The target was a two-component transcriptional regulator of the LuxR family.

Target sequence: MPVRVAIAEDDVLLRAGLSQLITIADGLEMVGAAADLPSIVELVEAERPDLVITDVRMPPTSTDEGIQLATRLRRDHPAIGVIVLSQYHEPAYALALLGDGVEGRGYLLKERVAHVRELTEAVHRVADGGSVIDPAVVATLVRTHGATRTALDVLSPRETEVLAEMAQGKNNLAIARTLHLTERAVEKHANQIFGKLGLATEPDINRRVRAVLMFLDHRK

Starting binder sequence: MTELEKKLLGMTDDEVVAFVKRMYRASGGKETVVFFLVMLYARLKKFPLDEAEKFYKRTRREARK

Computed backbone of the complex, before any changes:
């Protein structure tokens, strides 16, 4: 069965080009396109796509509508994958998108759409519940967080297990189920992790993503 | 079928590259012009994805000269 794709993009030529690409690509089916946040929300309700490709900025405010969409769909239609396209290296958008977990989420630079095979591979992976972060954005996030090999040595074995599950994109309930803990215990461990890594004063979304990036960098 | 689509179907690959280069320049160097026109041509000619990508990379390189 093809992956059913909707597009949210206010640039007419990019929207049209993406529509052609979806038609060319094996295993993908275009179900509609929209140019603003209200319109893509209506399209999702009508068509129930498997995946939405969205610009980060589009009407009405041209600020973070793609992130708002992803947050809304995590709540209302958690099985729908979302790939957010960004013009530049904007780490705050990547952090916001991935804050509750990485499953079914992709964050790519718009220039990456020119590598059409990479884009179609990302669509399939994200639709299957995986995640994709543009390598250029990952490099920026790792550099800005300043993780060192010794940063994670202060974690207990249990805290390391919890952080490893966070790195797989699991929320506290999923972590609790996997590690045979209560949700309350997972929250307690998460707070201990954030304190030990110096992240206690960060917003919750940024703390989780930053901790995961430190973990991934440490495992090199 | 639109007039643009009829025009593209009547062109060789080399003629499309030249056409896209002219449109790119007329647009003031908009990369989305190249992307749209190449993907449209690739769809019309039923290029497999790999050939569409190769043609896009070629056309983008030529347009930037």
């Amino acid at each position: 069965m093809p992956v059913r794709v909707a597009i949210a993009e206010d640039d007419v030529l990019l929207r049209a080009g993406l529509s052609q690409l979806i038609t060319i690509a094996d295993g993908l089916e275009m179900v509609g396109a929209a140019a603003d946040l209200p319109s893509i929300v209506e399209l999702v309700e009508a068509e129930r796509p498997d995946l939405v490709i969205t610009d980060v900025r589009m009407p009405p405010t041209s600020t973070d509508e793609g992130i708002q969409l992803a947050t809304r769909l995590r709540r209302d239609h958690p099985a729908i994958g979302v790939i957010v396209l960004s013009q530049y290296h904007e780490p705050a958008y990547a952090l916001a998108l991935l804050g509750d977990g990485v499953e079914g989420r992709g964050y790519l630079l718009k220039e990456r759409v020119a590598h059409v095979r990479e884009l179609t591979e990302a669509v399939h992976r994200v639709a299957d519940g995986g995640s994709v972060i543009d390598p250029a954005v990952v490099a920026t996030l790792v550099r800005t967080h300043g993780a060192t090999r010794t940063a994670l040595d202060v974690l207990s074995p249990r805290e390391t297990e919890v952080l490893a599950e966070m790195a797989q994109g699991k929320n506290n309930l999923a972590i609790a189920r996997t590690l045979h803990l209560t949700e309350r215990a997972v929250e307690k461990h998460a707070n201990q992790i954030f304190g030990k890594l110096g992240l206690a004063t960060e917003p919750d979304i940024n703390r989780r993503v930053r901790a995961v990036l430190m973990f991934l960098d440490h495992r090199k | 079928m639109t007039e643009l689509e009829k025009k593209l179907l009547g062109m060789t690959d080399d003629e499309v590259v030249a056409f896209v280069k002219r449109m790119y320049r007329a647009s003031g160097g908009k990369e989305t012009v190249v992307f749209f026109l190449v993907m449209l041509y690739a769809r019309l000619k039923k290029f497999p994805l790999d050939e569409a990508e190769k043609f896009y990379k070629r056309t983008r390189r030529e347009a930037r000269k």

All binding outcomes below were computed from predicted structures, and nothing was measured.

## Candidate 1: F47Y

Carrying F47Y, the design was probably a far weaker binder than the starting sequence. Binder F47, in a loop, had only grazed target I24, yet with one added hydroxyl the binder could not be placed reliably. So slight a contact did not explain the loss. The substitution was dropped.

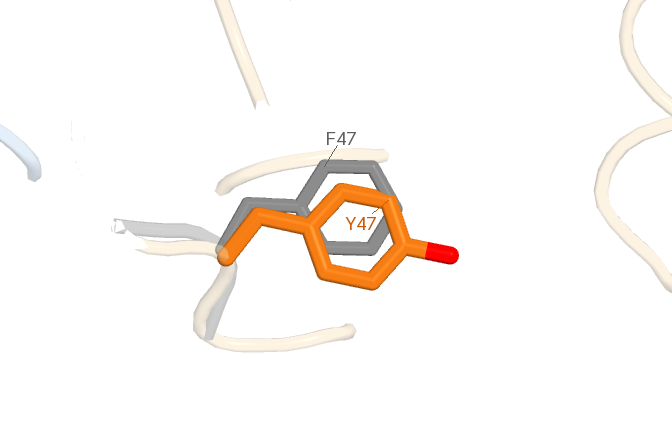
F47Y overlaid on the earlier design's pose, with the old side chain gray and the new one orange; target residues, blue in close-ups, are too distant to appear. The close-ups each come from a single predicted structure, whose polar contacts are dashed; the text goes by what most predictions agree on, which may be fewer bonds.

## Candidate 2: R43L

Modeling suggested that, upon R43L, the binder lost much of its affinity, so R43 stayed. From helix 3, this arginine had hydrogen-bonded to target Q20 and lain against Q20, T23 and I24. The variant had no dependable binding mode, perhaps because leucine is shorter and its side chain cannot form that bond.

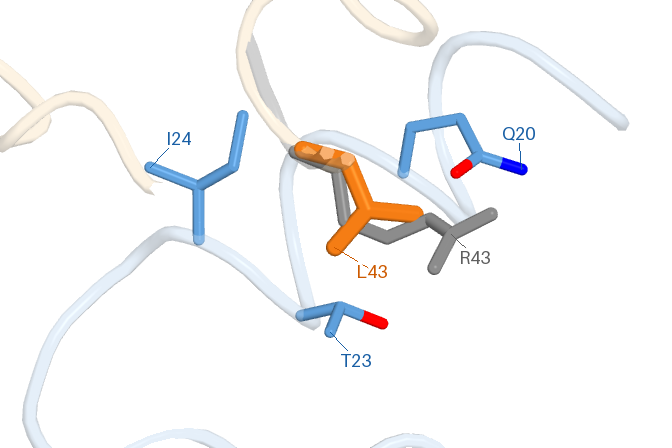
R43L overlaid on the earlier design's pose, with target Q20, T23 and I24.

## Candidate 3: F19Y

The F19Y variant was predicted to bind far more tightly than the starting design and became the best design so far. Binder position 19, in helix 2, made no consistent target contact with either side chain, and binder L49 lost its packing against target R117. The contacts therefore did not account for the gain; an effect on the binder's own fold was one possibility.

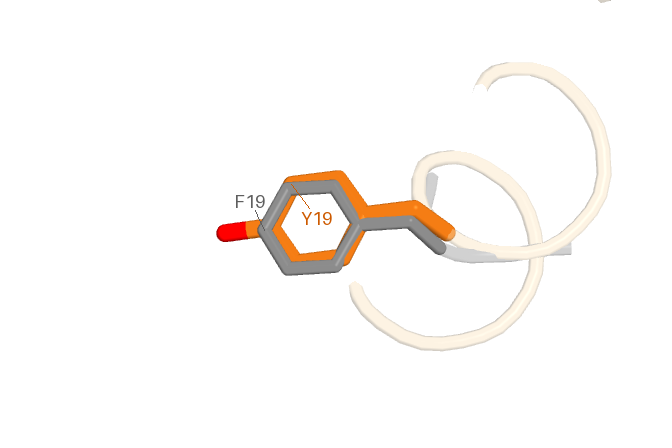
F19Y, with no target residue near enough to be drawn.

## Candidate 4: F36L+R43H+D50E

The F36L+R43H+D50E variant was a drop, computed to bind far worse than the best design so far. Binder F36, in helix 3, had covered target L13, A16 and G17, R43 had hydrogen-bonded to target Q20, and D50, in helix 4, had brushed target R117. No convincing complex emerged. Losing the aromatic ring or the arginine could have been responsible, but the effects could not be separated.

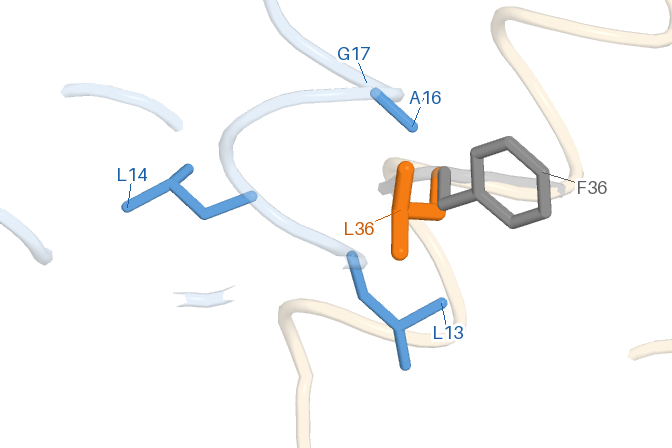
F36L overlaid on the earlier design's pose, with target L13, L14, A16 and G17.

## Candidate 5: F36Y+F55L+K57E

Carrying F36Y+F55L+K57E, the candidate was probably a stronger binder than the best design so far, and all three substitutions were kept. Binder Y36 rested on target L13, A16 and G17 as F36 had, a flat ring suiting the small alanine and glycine. Positions 55 and 57, in helix 4, had no lasting target contact before or after, while binder E53 lost a hydrogen bond to the backbone of target R117. This candidate alone could not show which substitution helped.

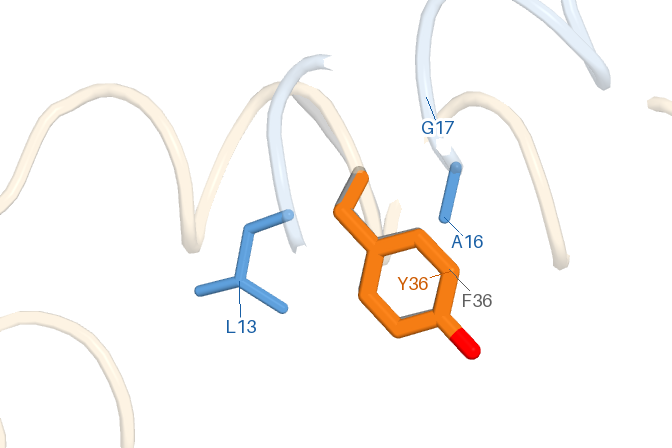
F36Y with target L13, A16 and G17.

## Candidate 6: R43Y

Modeling suggested that R43Y cost the binder a great deal of affinity, and it was discarded. Tyrosine still lay against target Q20, T23 and I24 but made no hydrogen bond to Q20. Binder Y36, M39 and L49 also lost their packing against target G17, Q20 and I24, respectively. Together with R43L, this implied that hydrophobic bulk could not replace arginine's long reach and charged, hydrogen-bonding tip.

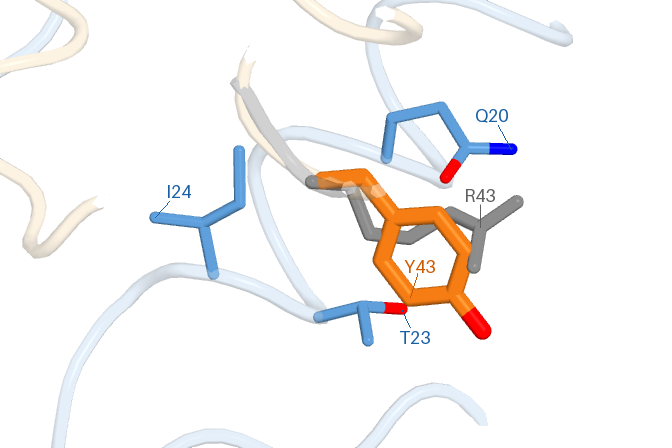
R43Y with target Q20, T23 and I24.

## Candidate 7: F35Y

The complex with the F35Y variant was predicted to be far less tight than with the best design so far, so F35 stayed. This helix 3 residue had nestled among target L14, G17, L18 and L21, and the tyrosine version found no reliable placement. The leucine-lined patch probably offered a hydroxyl neither room nor a hydrogen-bonding partner.

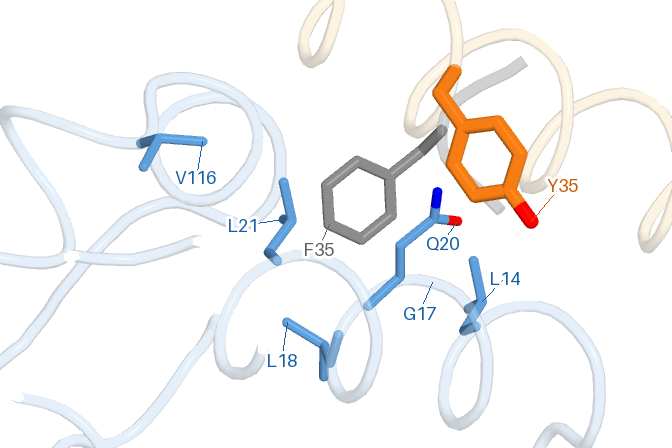
F35Y with target L14, G17, L18, Q20, L21 and V116.

## Candidate 8: A52Q

The A52Q variant was a drop, expected to bind the target far worse. Binder A52, in helix 4, had made only light contact with target I24, and with glutamine the binding geometry became uncertain. A longer, polar side chain may not have fitted beside that hydrophobic residue.

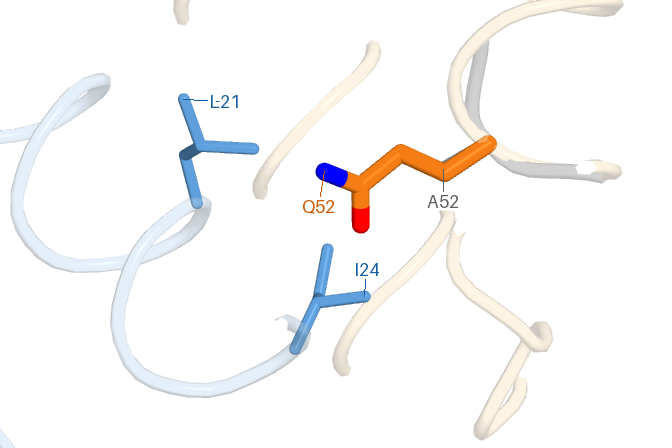
A52Q overlaid on the earlier design's pose, with target L21 and I24.

## Candidate 9: Y36F

Carrying Y36F, the candidate was probably a weaker binder than the best design so far, and Y36 was retained. Both rings covered target L13, A16 and G17, so the contacts did not explain the difference. Because binder L55 and E57 remained, however, this reversal isolated position 36 and suggested that tyrosine had contributed to the gain in candidate 5.

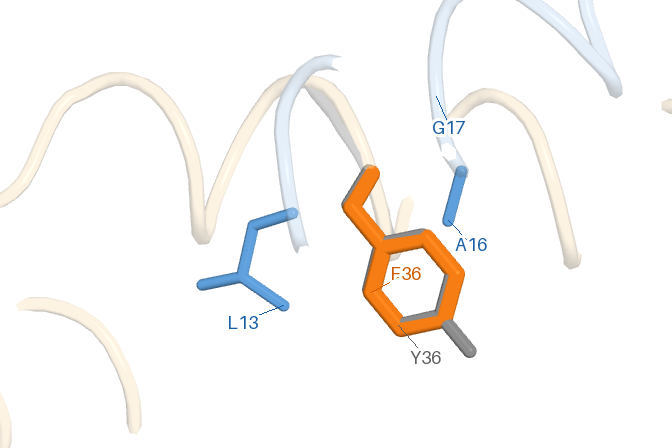
Y36F with target L13, A16 and G17.

## Candidate 10: P48N

Modeling suggested that, upon P48N, the binder gained affinity, and this became the best design so far. The loop residue only skimmed target I24, whether proline or asparagine. Nearby, binder L49 traded packing against target I24 for R117, and binder D50 formed a salt bridge with R117. Removing proline's backbone constraint may have let the start of helix 4 settle toward that arginine.

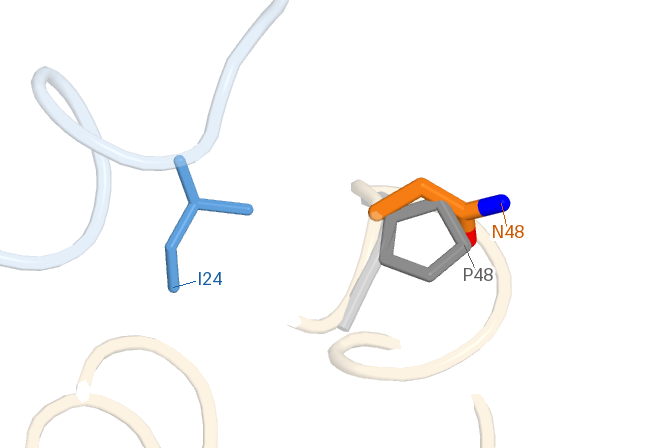
P48N with target I24.

## Candidate 11: E53Q

The E53Q variant was computed to bind less tightly than the best design so far and was set aside. Binder E53, in helix 4, had touched target V116 and formed a salt bridge with R117. Q53 instead hydrogen-bonded to the backbone of target A114 and V116 and leaned on H115 and V116. Elsewhere, binder M39 gained packing against target V116, while binder A52 and Y56 lost theirs against I24 and V116, respectively. The new hydrogen bonds apparently did not make up for the lost charge pair.

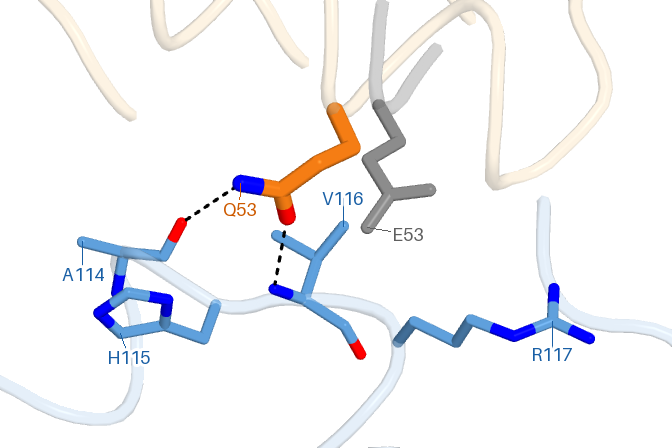
E53Q with target A114, H115, V116 and R117.

## Candidate 12: F35V

The F35V variant was a drop, with far worse predicted binding. In the best design so far, binder F35 reached target L14, G17, L18, L21 and V113; with valine, no trustworthy complex was obtained. The short, branched side chain probably left this hydrophobic patch underfilled. Taken with F35Y, this suggested that both size and a nonpolar character mattered.

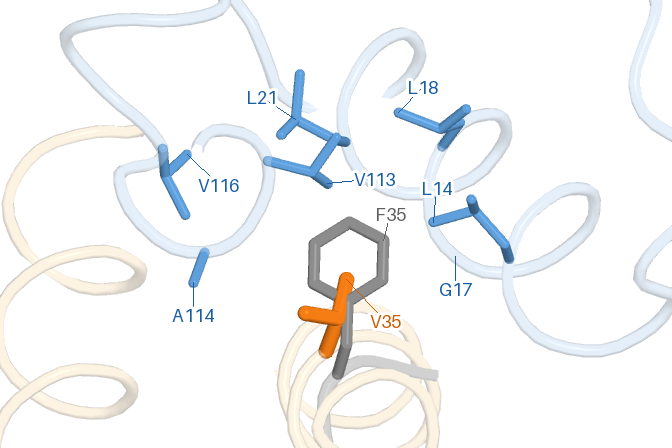
F35V with target L14, G17, L18, L21, V113, A114 and V116.

## Candidate 13: Y36R+M39Y+D50E

Carrying Y36R+M39Y+D50E, the candidate was probably a far weaker binder than the best design so far, and none of the three was kept. Binder Y36 had covered target L13, A16 and G17, M39 in helix 3 had pressed against target Q20 and L21, and D50 had paired with target R117. The variant could not be positioned with confidence, and no single substitution could be blamed.

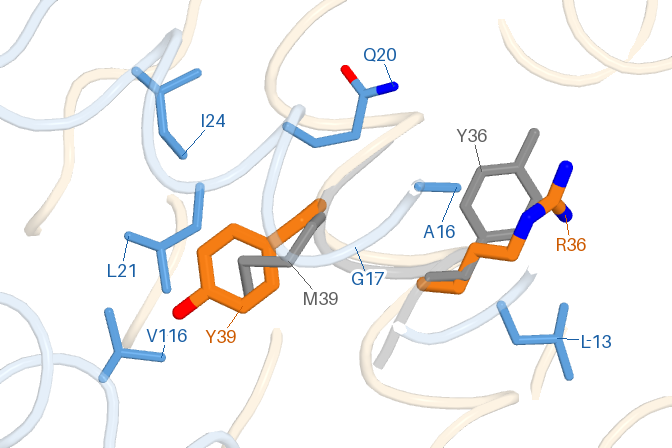
M39Y and Y36R with target L13, A16, G17, Q20, L21, I24 and V116.

## Candidate 14: M39Y

Modeling suggested that, upon M39Y alone, the binder lost much of its affinity, so M39 stayed. Tyrosine kept contact with target L21 but exchanged Q20 for V116. Binder L49 shifted from target R117 and T120 to I24 and V116, and binder A52 came away from I24. A rigid ring in place of flexible methionine may have displaced helix 4, and could also have contributed to the loss in candidate 13.

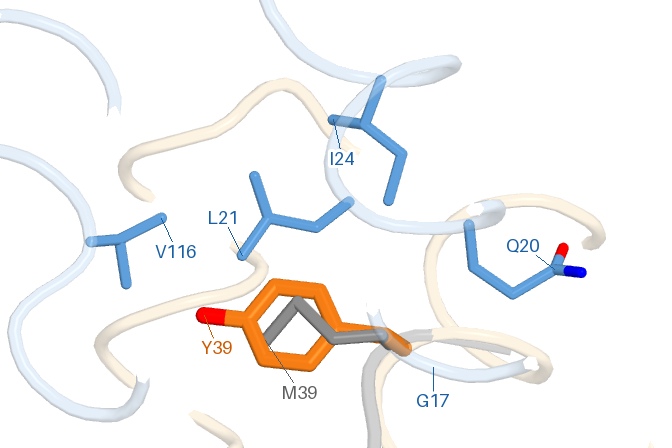
M39Y with target G17, Q20, L21, I24 and V116.

## Candidate 15: K7E

The complex with the K7E variant was predicted to be about as tight as with the best design so far. Binder position 7, in helix 1, had no persistent target contact with either charge, which fitted the neutral outcome. The substitution was not carried forward.

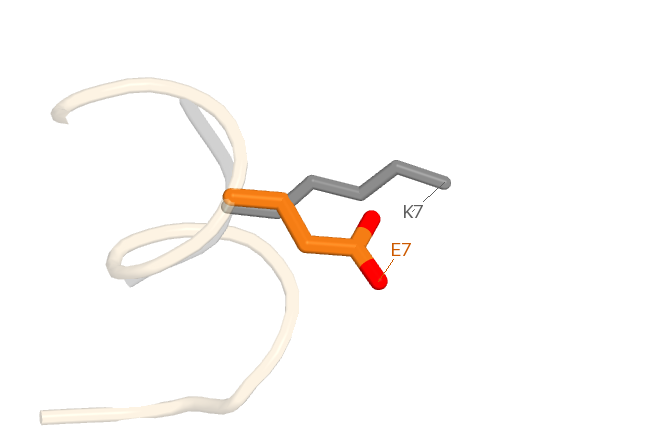
K7E, with no target residue near enough to be drawn.

## Candidate 16: Y36A+R43E+E53A

The Y36A+R43E+E53A variant was a drop, modeled as binding far worse. Binder A36 touched target L13 but no longer A16 or G17. E43 kept target T23 and I24 but lost Q20 and its hydrogen bond. A53 rested against target R117, without the salt bridge or the V116 contact. New packing between binder R60 and target A114 evidently did not compensate, although each substitution's share of the loss was unresolved.

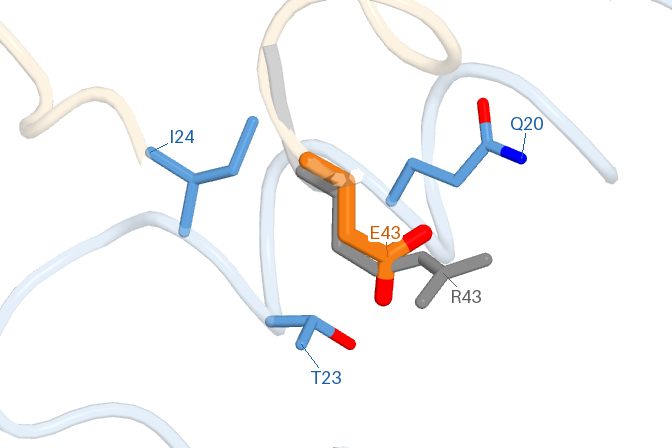
R43E with target Q20, T23 and I24.

## Final design

The best design overall was candidate 10, carrying F19Y+F36Y+P48N+F55L+K57E. Its interface was modeled with confidence, and it was predicted to bind far better than the start.

Final binder sequence: MTELEKKLLGMTDDEVVAYVKRMYRASGGKETVVFYLVMLYARLKKFNLDEAEKLYERTRREARK

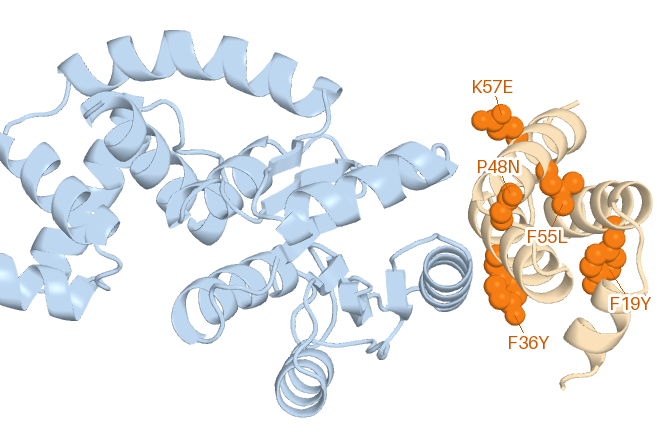
The final complex, with the target pale blue, the binder pale orange and the side chains that differ from the start as orange spheres.

## What the predictions favored

Binder helices 3 and 4 carried the interface. On helix 3, the predictions favored phenylalanine at 35 for the hydrophobic patch around target L14, L18 and L21, and tyrosine at 36 over target L13, A16 and G17. They also favored flexible methionine at 39 against target Q20 and L21, and arginine at 43 to hydrogen-bond with Q20. On helix 4, acidic D50 and E53 paired with target R117, with glutamate preferred to glutamine at 53. Small A52 suited target I24, while binder L40, L49 and Y56 added packing but were never varied.

Outside the main contacts, the predictions favored binder Y19 and N48. They argued against adding a hydroxyl at 35 or 47, shrinking F35, placing tyrosine at 39 or glutamine at 52, neutralizing E53, or replacing R43.